The target is a bacterial 2-aminomuconate deaminase.

Target sequence: MTAADIQIYNPDALGAPLGQYTHVTRVKASEFLFIAGMLSADPDGNVVGERDFDAQCTQVFANLHAALRSADADWSNVVQFTTYMVHSQSIPEFMAYRLREFPKMFPDGKYPPNTLLLVDRLVQEPFLVEVQTIAAV

Starting nanobody, numbered sequentially along its chain: EVQLVESGGGLVQAGGSLRLSCAASGFTGEFILMSWYRQAPGKQRVVVASIDKNGNTYYSNSVKGRFTISRDNAKNTVYLQMNSLKPEDTAVYYCARLEWSGGELYGHWGQGTQVTVSS

The two are predicted to dock like this:
């Protein structure tokens, strides 16, 4: 089985990314995992970290990791994140979360591309962040 | 109007040290993140070290234990102390700043300073 070939690069024309992401990921892979947006919910559906953005990020990425591991994949297989948030003032908090945690998840510095969007609300009012993920195996 | 000015680069022997400075001026927004990036010839520009407004730091694996990022908020300046330099550290080093101003996120770059480490 040939492992997925995931190349990241940042064309000079776009300038270097400011943060823990990359502009372009080029992928050769046999399969792709399309992972639903993860929210800060525990297995019983309770909101974890109400009014606590950092705690919600922690739970979201824990849920994402569980989804990846269930398919025998890990962070190194991620090829794209899409991040949905509801409060613009959470943007600096998300940057702080990534600075602290993404180096642990991506120790080689191969961060996937990311789109960060603000939306009116998520499926339940207390959710502050949702992350949709594509991975390649 | 806004400026990031790097200084402190130069030629140094392997095993030596350099201290880079990044002086910020003209900024009115909240400091979120300041980073040092480097770009070796023919390579992509990559982050080397970062420091956020809360004092949390990040270092890439290639420099961890050898480089130290620090800041002097009174002078609006960020430093990179580079010890135990290797030829592989040869690159143009760029300072970058993410700021939060008026409810918006802005990114800014300095012009870069050359570091050359000879064997």
């Amino acid at each position: 089985m040939t492992a997925a070939d995931i190349q990241i690069y940042n064309p000079d024309a776009l300038g270097a990314p400011l943060g823990q992401y990359t502009h372009v990921t080029r992928v050769k892979a046999s399969e792709f995992l399309f992972i639903a947006g993860m929210l800060s919910a525990d297995p019983d559906g309770n909101v974890v970290g109400e009014r606590d953005f950092d705690a919600q990020c922690t739970q979201v990425f824990a849920n994402l990791h569980a989804a990846l591991r269930s398919a025998d994949a890990d962070w190194s297989n991620v090829v794209q994140f899409t991040t949905y948030m509801v409060h613009s003032q959470s943007i600096p908090e998300f940057m702080a979360y990534r600075l602290r945690e993404f180096p642990k998840m991506f120790p080689d510095g191969k961060y996937p591309p990311n789109t960060l969007l603000l939306v009116d609300r998520l499926v339940q009012e207390p959710f502050l962040v949702e992350v949709q993920t594509i991975a390649a195996v | 109007e806004v400026q990031l000015v790097e200084s402190g680069g130069g030629l140094v022997q392997a095993g030596g040290s350099l201290r880079l400075s990044c002086a910020a001026s003209g900024f009115t927004g909240e400091f979120i993140l300041m980073s040092w990036y480097r770009q070796a010839p023919g390579k992509q520009r990559v982050v080397v070290a970062s420091i956020d407004k809360n004092g949390n730091t990040y270092y890439s694996n290639s420099v961890k234990g050898r480089f130290t990022i620090s800041r002097d908020n009174a002078k609006n300046t960020v430093y990179l102390q580079m010890n135990s330099l290797k030829p592989e550290d040869t690159a143009v080093y760029y300072c970058a700043r993410l700021e939060w101003s008026g409810g918006e996120l802005y990114g800014h770059w300095g012009q870069g300073t050359q570091v050359t480490v000879s064997s």

Every structure and binding effect described here is computed rather than measured.

The first mutant is S50G+D52E+Y58W, all in the binder's CDR2. In the starting design, our baseline, S50 grazes target L99, D52 packs against it, and Y58 rests on target P103. On assessment, the mutant is predicted to underperform the baseline badly. It has no reliable pose, and no single replacement can be blamed.

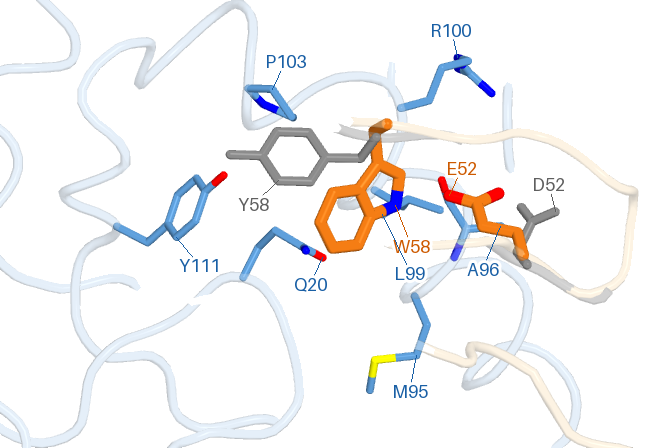
Y58W and D52E overlaid on the baseline pose, with old side chains gray, new ones orange, and target Q20, M95, A96, L99, R100, P103 and Y111 blue. The close-ups each come from a single predicted structure, whose polar contacts are dashed; the description keeps to bonds found in a majority of the models.

N56D puts a charge on a CDR2 residue that only brushes target L99. Once it is introduced, the nanobody is expected to bind far more weakly. No dependable pose emerges; perhaps a carboxylate is costly near this nonpolar side chain as the interface is currently arranged.

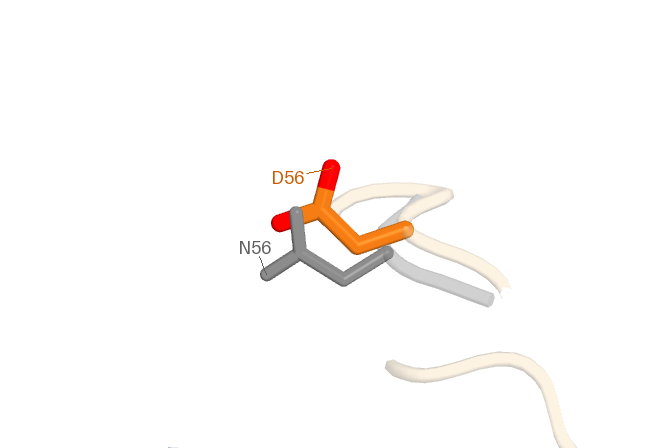
N56D overlaid on the baseline pose, with no target residue near enough to draw.

L105F enlarges a CDR3 residue in faint contact with target I91 and M95. With this replacement, the predicted interaction is undermined. The ring packs against target I91, P92 and M95, so the contacts do not explain the loss: more contact need not mean a better design.

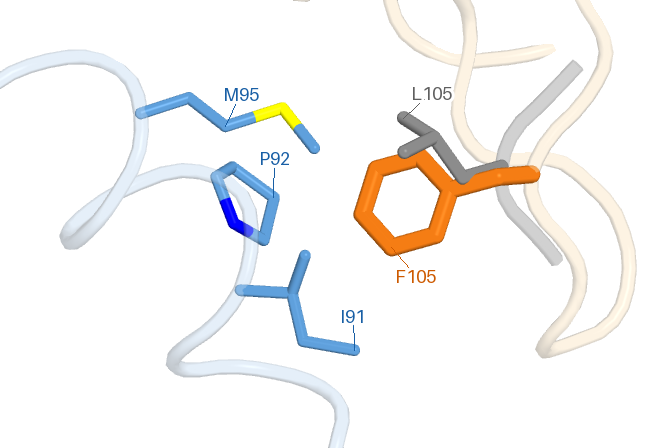
L105F beside target I91, P92 and M95.

S50W+D52L+G107L alters two neighbours of target L99 and a CDR3 glycine that skims target L18. In the prediction, this binder falls far below the baseline. It cannot be placed with confidence, possibly because the added bulk crowds the interface.

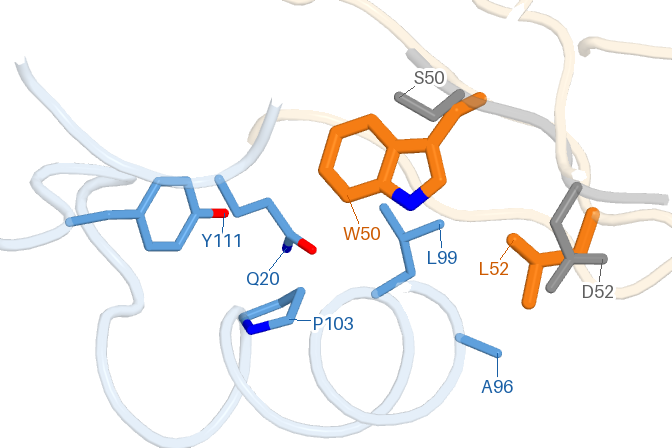
D52L and S50W with target Q20, A96, L99, P103 and Y111.

I32V shortens a CDR1 side chain lying against target P92. With valine in place, modelled binding is neither appreciably tighter nor weaker, and the baseline keeps I32. Valine meets target P92 and M95, suggesting that either branched hydrophobic residue suits this spot.

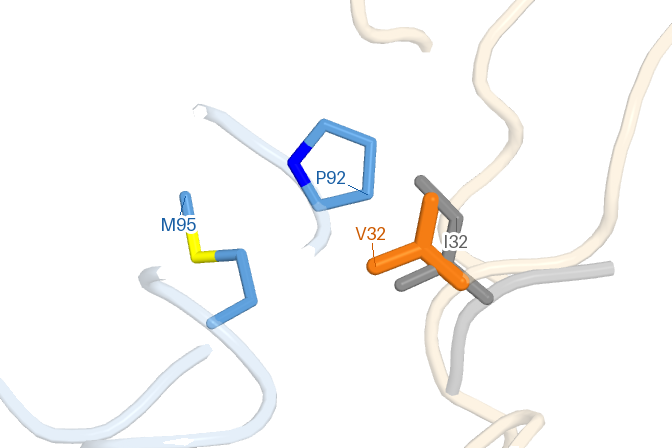
I32V beside target P92 and M95.

Y58W, now alone, expands the ring resting on target P103. The replacement undermines the computed interaction. No trustworthy pose remains, and one plausible reading is that the indole is too large here.

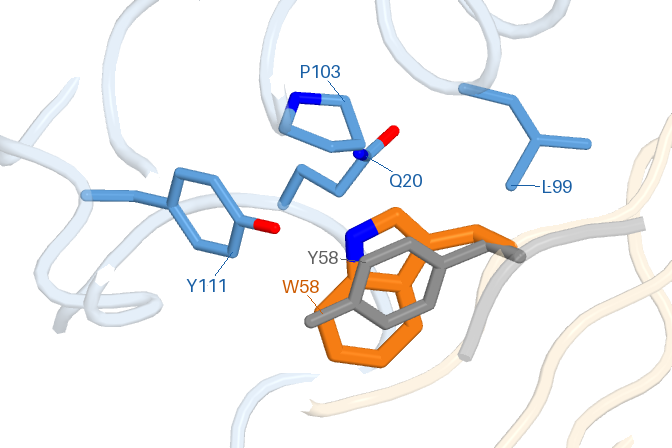
Y58W with target Q20, L99, P103 and Y111.

R97L+W100L+L105W reworks CDR3. Binder R97 has no steady target partner, W100 covers target S88, I91 and P92, and L105 grazes target I91 and M95. When assessed, the mutant is predicted to do far worse than the baseline. Its pose is uncertain; losing the broad ring at 100 may contribute, but that change is not isolated.

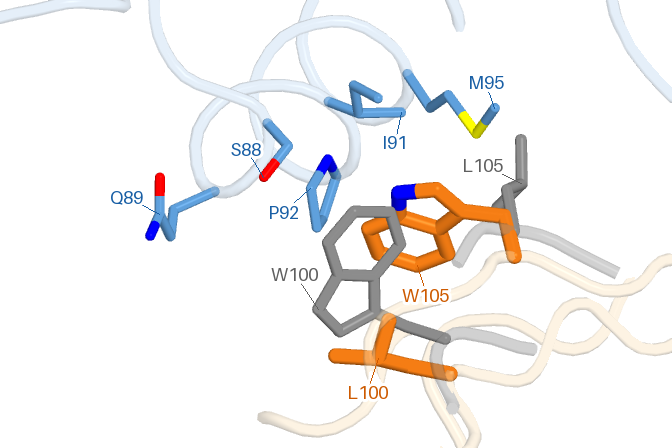
L105W and W100L with target S88, Q89, I91, P92 and M95.

N54D+N56D+E99T changes binder N56, which brushes target L99, and two residues without steady contacts, N54 in CDR2 and E99 in CDR3. Once these are introduced, predicted binding weakens. There is no reliable pose to inspect, though the extra negative charge in CDR2 is a possible cause.

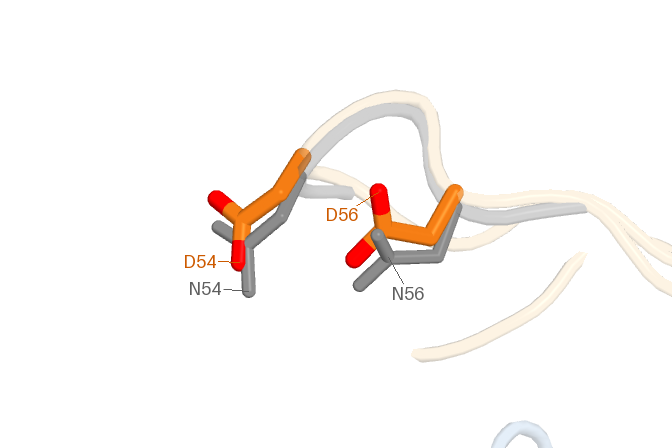
N56D and N54D overlaid on the baseline pose, with no target residue within drawing range.

Y58A cuts the ring on target P103 back to a methyl group. Due to this replacement, the predicted interaction is reinforced, and the mutant becomes the baseline. Binder A58 only skims target L99 and P103, while binder I32 gains packing against target M95. Removing bulk may let the neighbouring loop settle against the target helix.

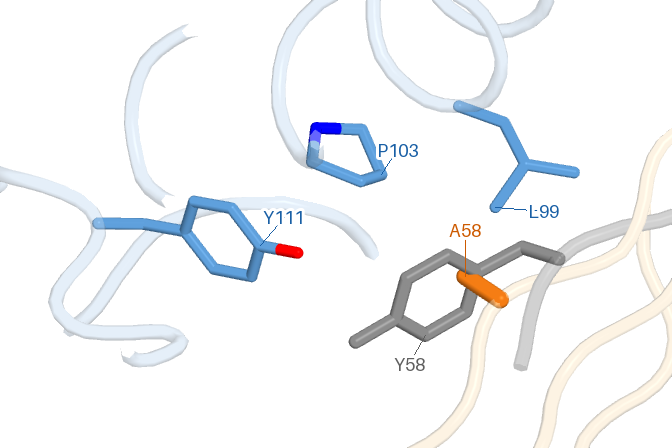
Y58A with target L99, P103 and Y111.

D52T replaces the CDR2 aspartate lying against target L99. On assessment, the binder is predicted to underperform the new baseline. Threonine keeps that contact and binder A58 now packs against the same leucine, so the contacts leave the decline unexplained.

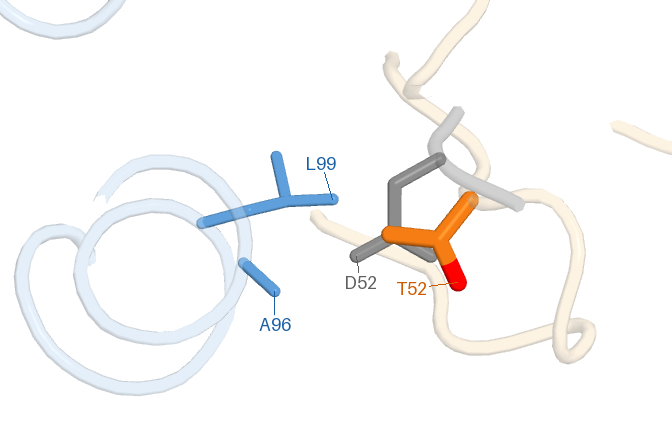
D52T beside target A96 and L99.

N56D is next made in the A58 baseline, where binder N56 lies against target R100. With the aspartate introduced, the nanobody becomes a much weaker binder in the model. No convincing pose is found, a reminder that a nearby arginine does not guarantee a useful salt bridge.

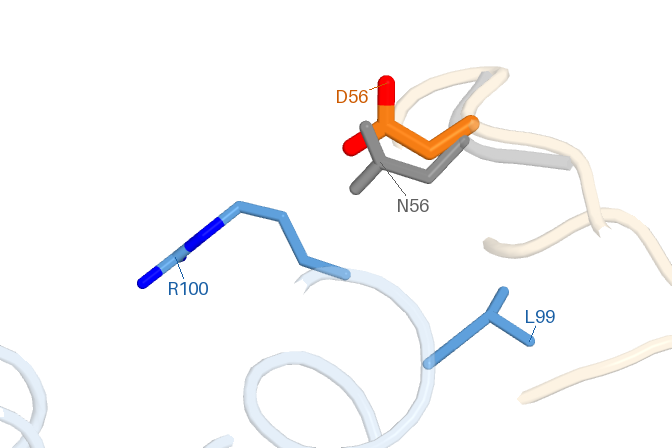
N56D overlaid on the baseline pose, near target L99 and R100.

N54D+N56D+A58Y changes CDR2, where N54 grazes target A96, N56 meets target R100, and A58 skims target L99 and P103. Together, these replacements severely undermine the predicted interaction. The pose is unresolved; the result fits the earlier penalty for D56 and preference for A58, without separating their effects.

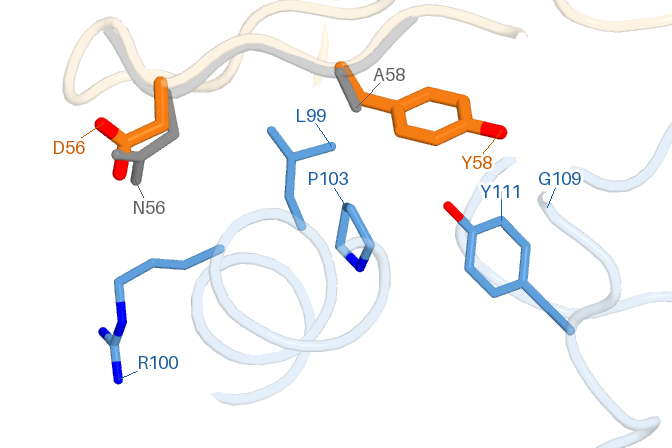
A58Y and N56D overlaid on the baseline pose, with target L99, R100, P103, G109 and Y111.

L33G+N56D+A58Y makes the same changes at 56 and 58 and removes a CDR1 side chain packed against target L99. When assessed, this binder is predicted to outperform the baseline, and all three replacements carry forward.

Binder G33 hardly reaches target L99, D56 has no steady partner, and Y58 lies against target L99 and R100. In the framework, Y37 moves its hydrogen bond from the backbone of target P17 to that of G19 and loses its packing against target A16 and L18. Binder V47 gains contact with target Y111, and binder A96 with target L18.

This design differs from the second mutant, N56D alone, only by L33G, so glycine makes the difference in that setting. Removing the leucine probably gives the nanobody room, or backbone freedom, to seat itself differently.

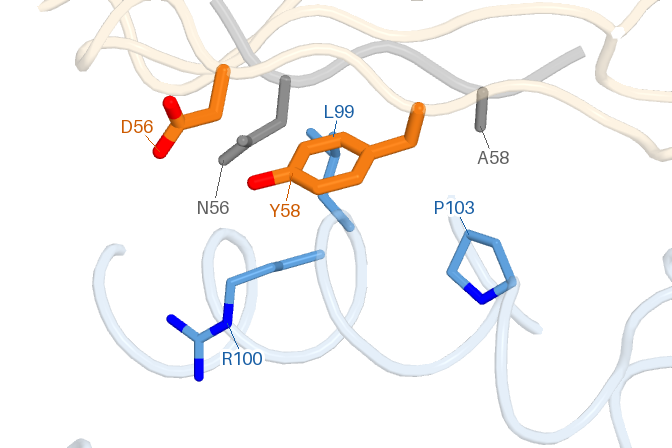
A58Y and N56D with target L99, R100 and P103.

G33L+W100Q+H108L restores leucine where glycine grazes target L99, replaces the ring covering target S88, I91 and P92, and alters a CDR3 histidine that brushes target L18. Once these are in place, expected binding is far weaker. No pose is dependable. Both the returning leucine and the lost aromatic surface are plausible causes, and H108L cannot be excluded.

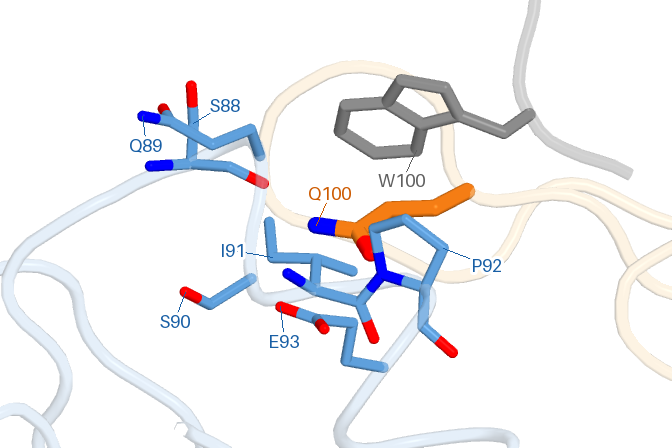
W100Q overlaid on the baseline pose, with target S88, Q89, S90, I91, P92 and E93.

Y58A, in the G33 baseline, removes the ring now lying against target L99 and R100. Owing to this replacement, the computed interaction is reinforced, and the mutant becomes the baseline. Alanine packs against target P103, while framework N61 gains packing and a backbone-to-backbone hydrogen bond with target P107. The small side chain probably lets this edge of the nanobody approach more closely.

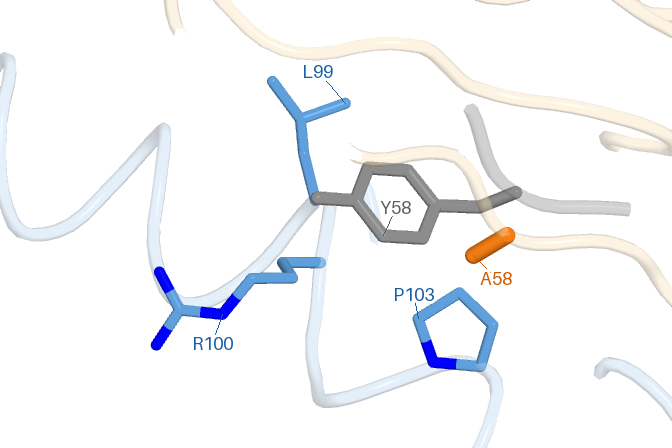
Y58A with target L99, R100 and P103.

W100Y puts a smaller aromatic residue where tryptophan spans target S88, I91 and P92. On assessment, the binder is predicted to fall far short of the baseline. Tyrosine retains only target P92, although binder S50 gains packing against target L99. The broader indole seems necessary to cover this stretch of helix.

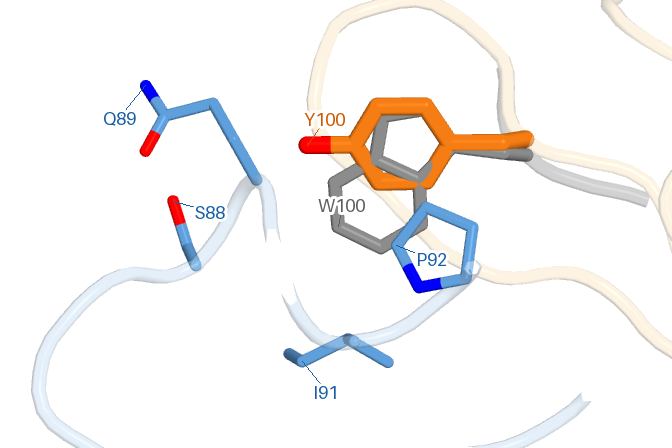
W100Y with target S88, Q89, I91 and P92.

The best design of the series is the starting nanobody with L33G+N56D+Y58A. It is predicted to bind far better than the start, and its interface is modelled with confidence.

Final sequence: EVQLVESGGGLVQAGGSLRLSCAASGFTGEFIGMSWYRQAPGKQRVVVASIDKNGDTAYSNSVKGRFTISRDNAKNTVYLQMNSLKPEDTAVYYCARLEWSGGELYGHWGQGTQVTVSS

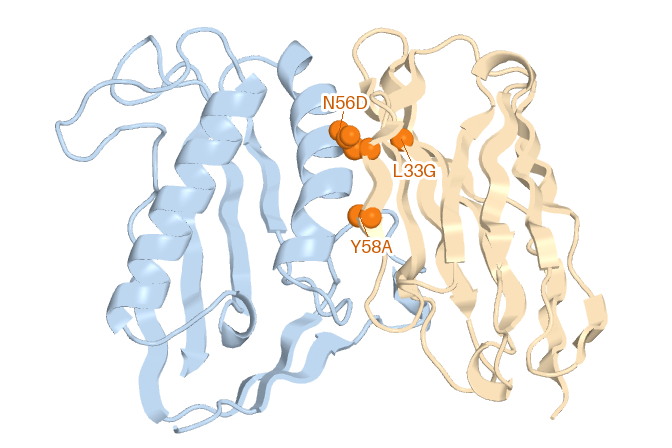
The final complex, with the target pale blue, the binder pale orange, and side chains that differ from the start as orange spheres.

The predictions favor a binder that lays hydrophobic side chains across the target's helical surface from S88 to A96. Binder W100 is the clearest requirement, supported by isoleucine or valine at 32 and by leucine rather than phenylalanine at 105.

A second patch, target A16 and L18, is covered by binder R45, A96, L98 and W109. The framework adds hydrogen bonds from Y37 to target G19, Q44 to target N10 and N61 to target P107, while binder V47 meets target Y111. These positions are never varied, so their preferences are inferred from the modelled contacts alone.

Facing target L99, R100 and P103, the predictions favor small residues: glycine at binder position 33 and alanine at 58, with D52 retained. Binder D56 ends up against target R100, but it fares well only alongside G33 and is never shown to help by itself. The changes to avoid are a large ring at 58, threonine at 52, aspartate at 56 while L33 remains, and a smaller side chain in place of W100.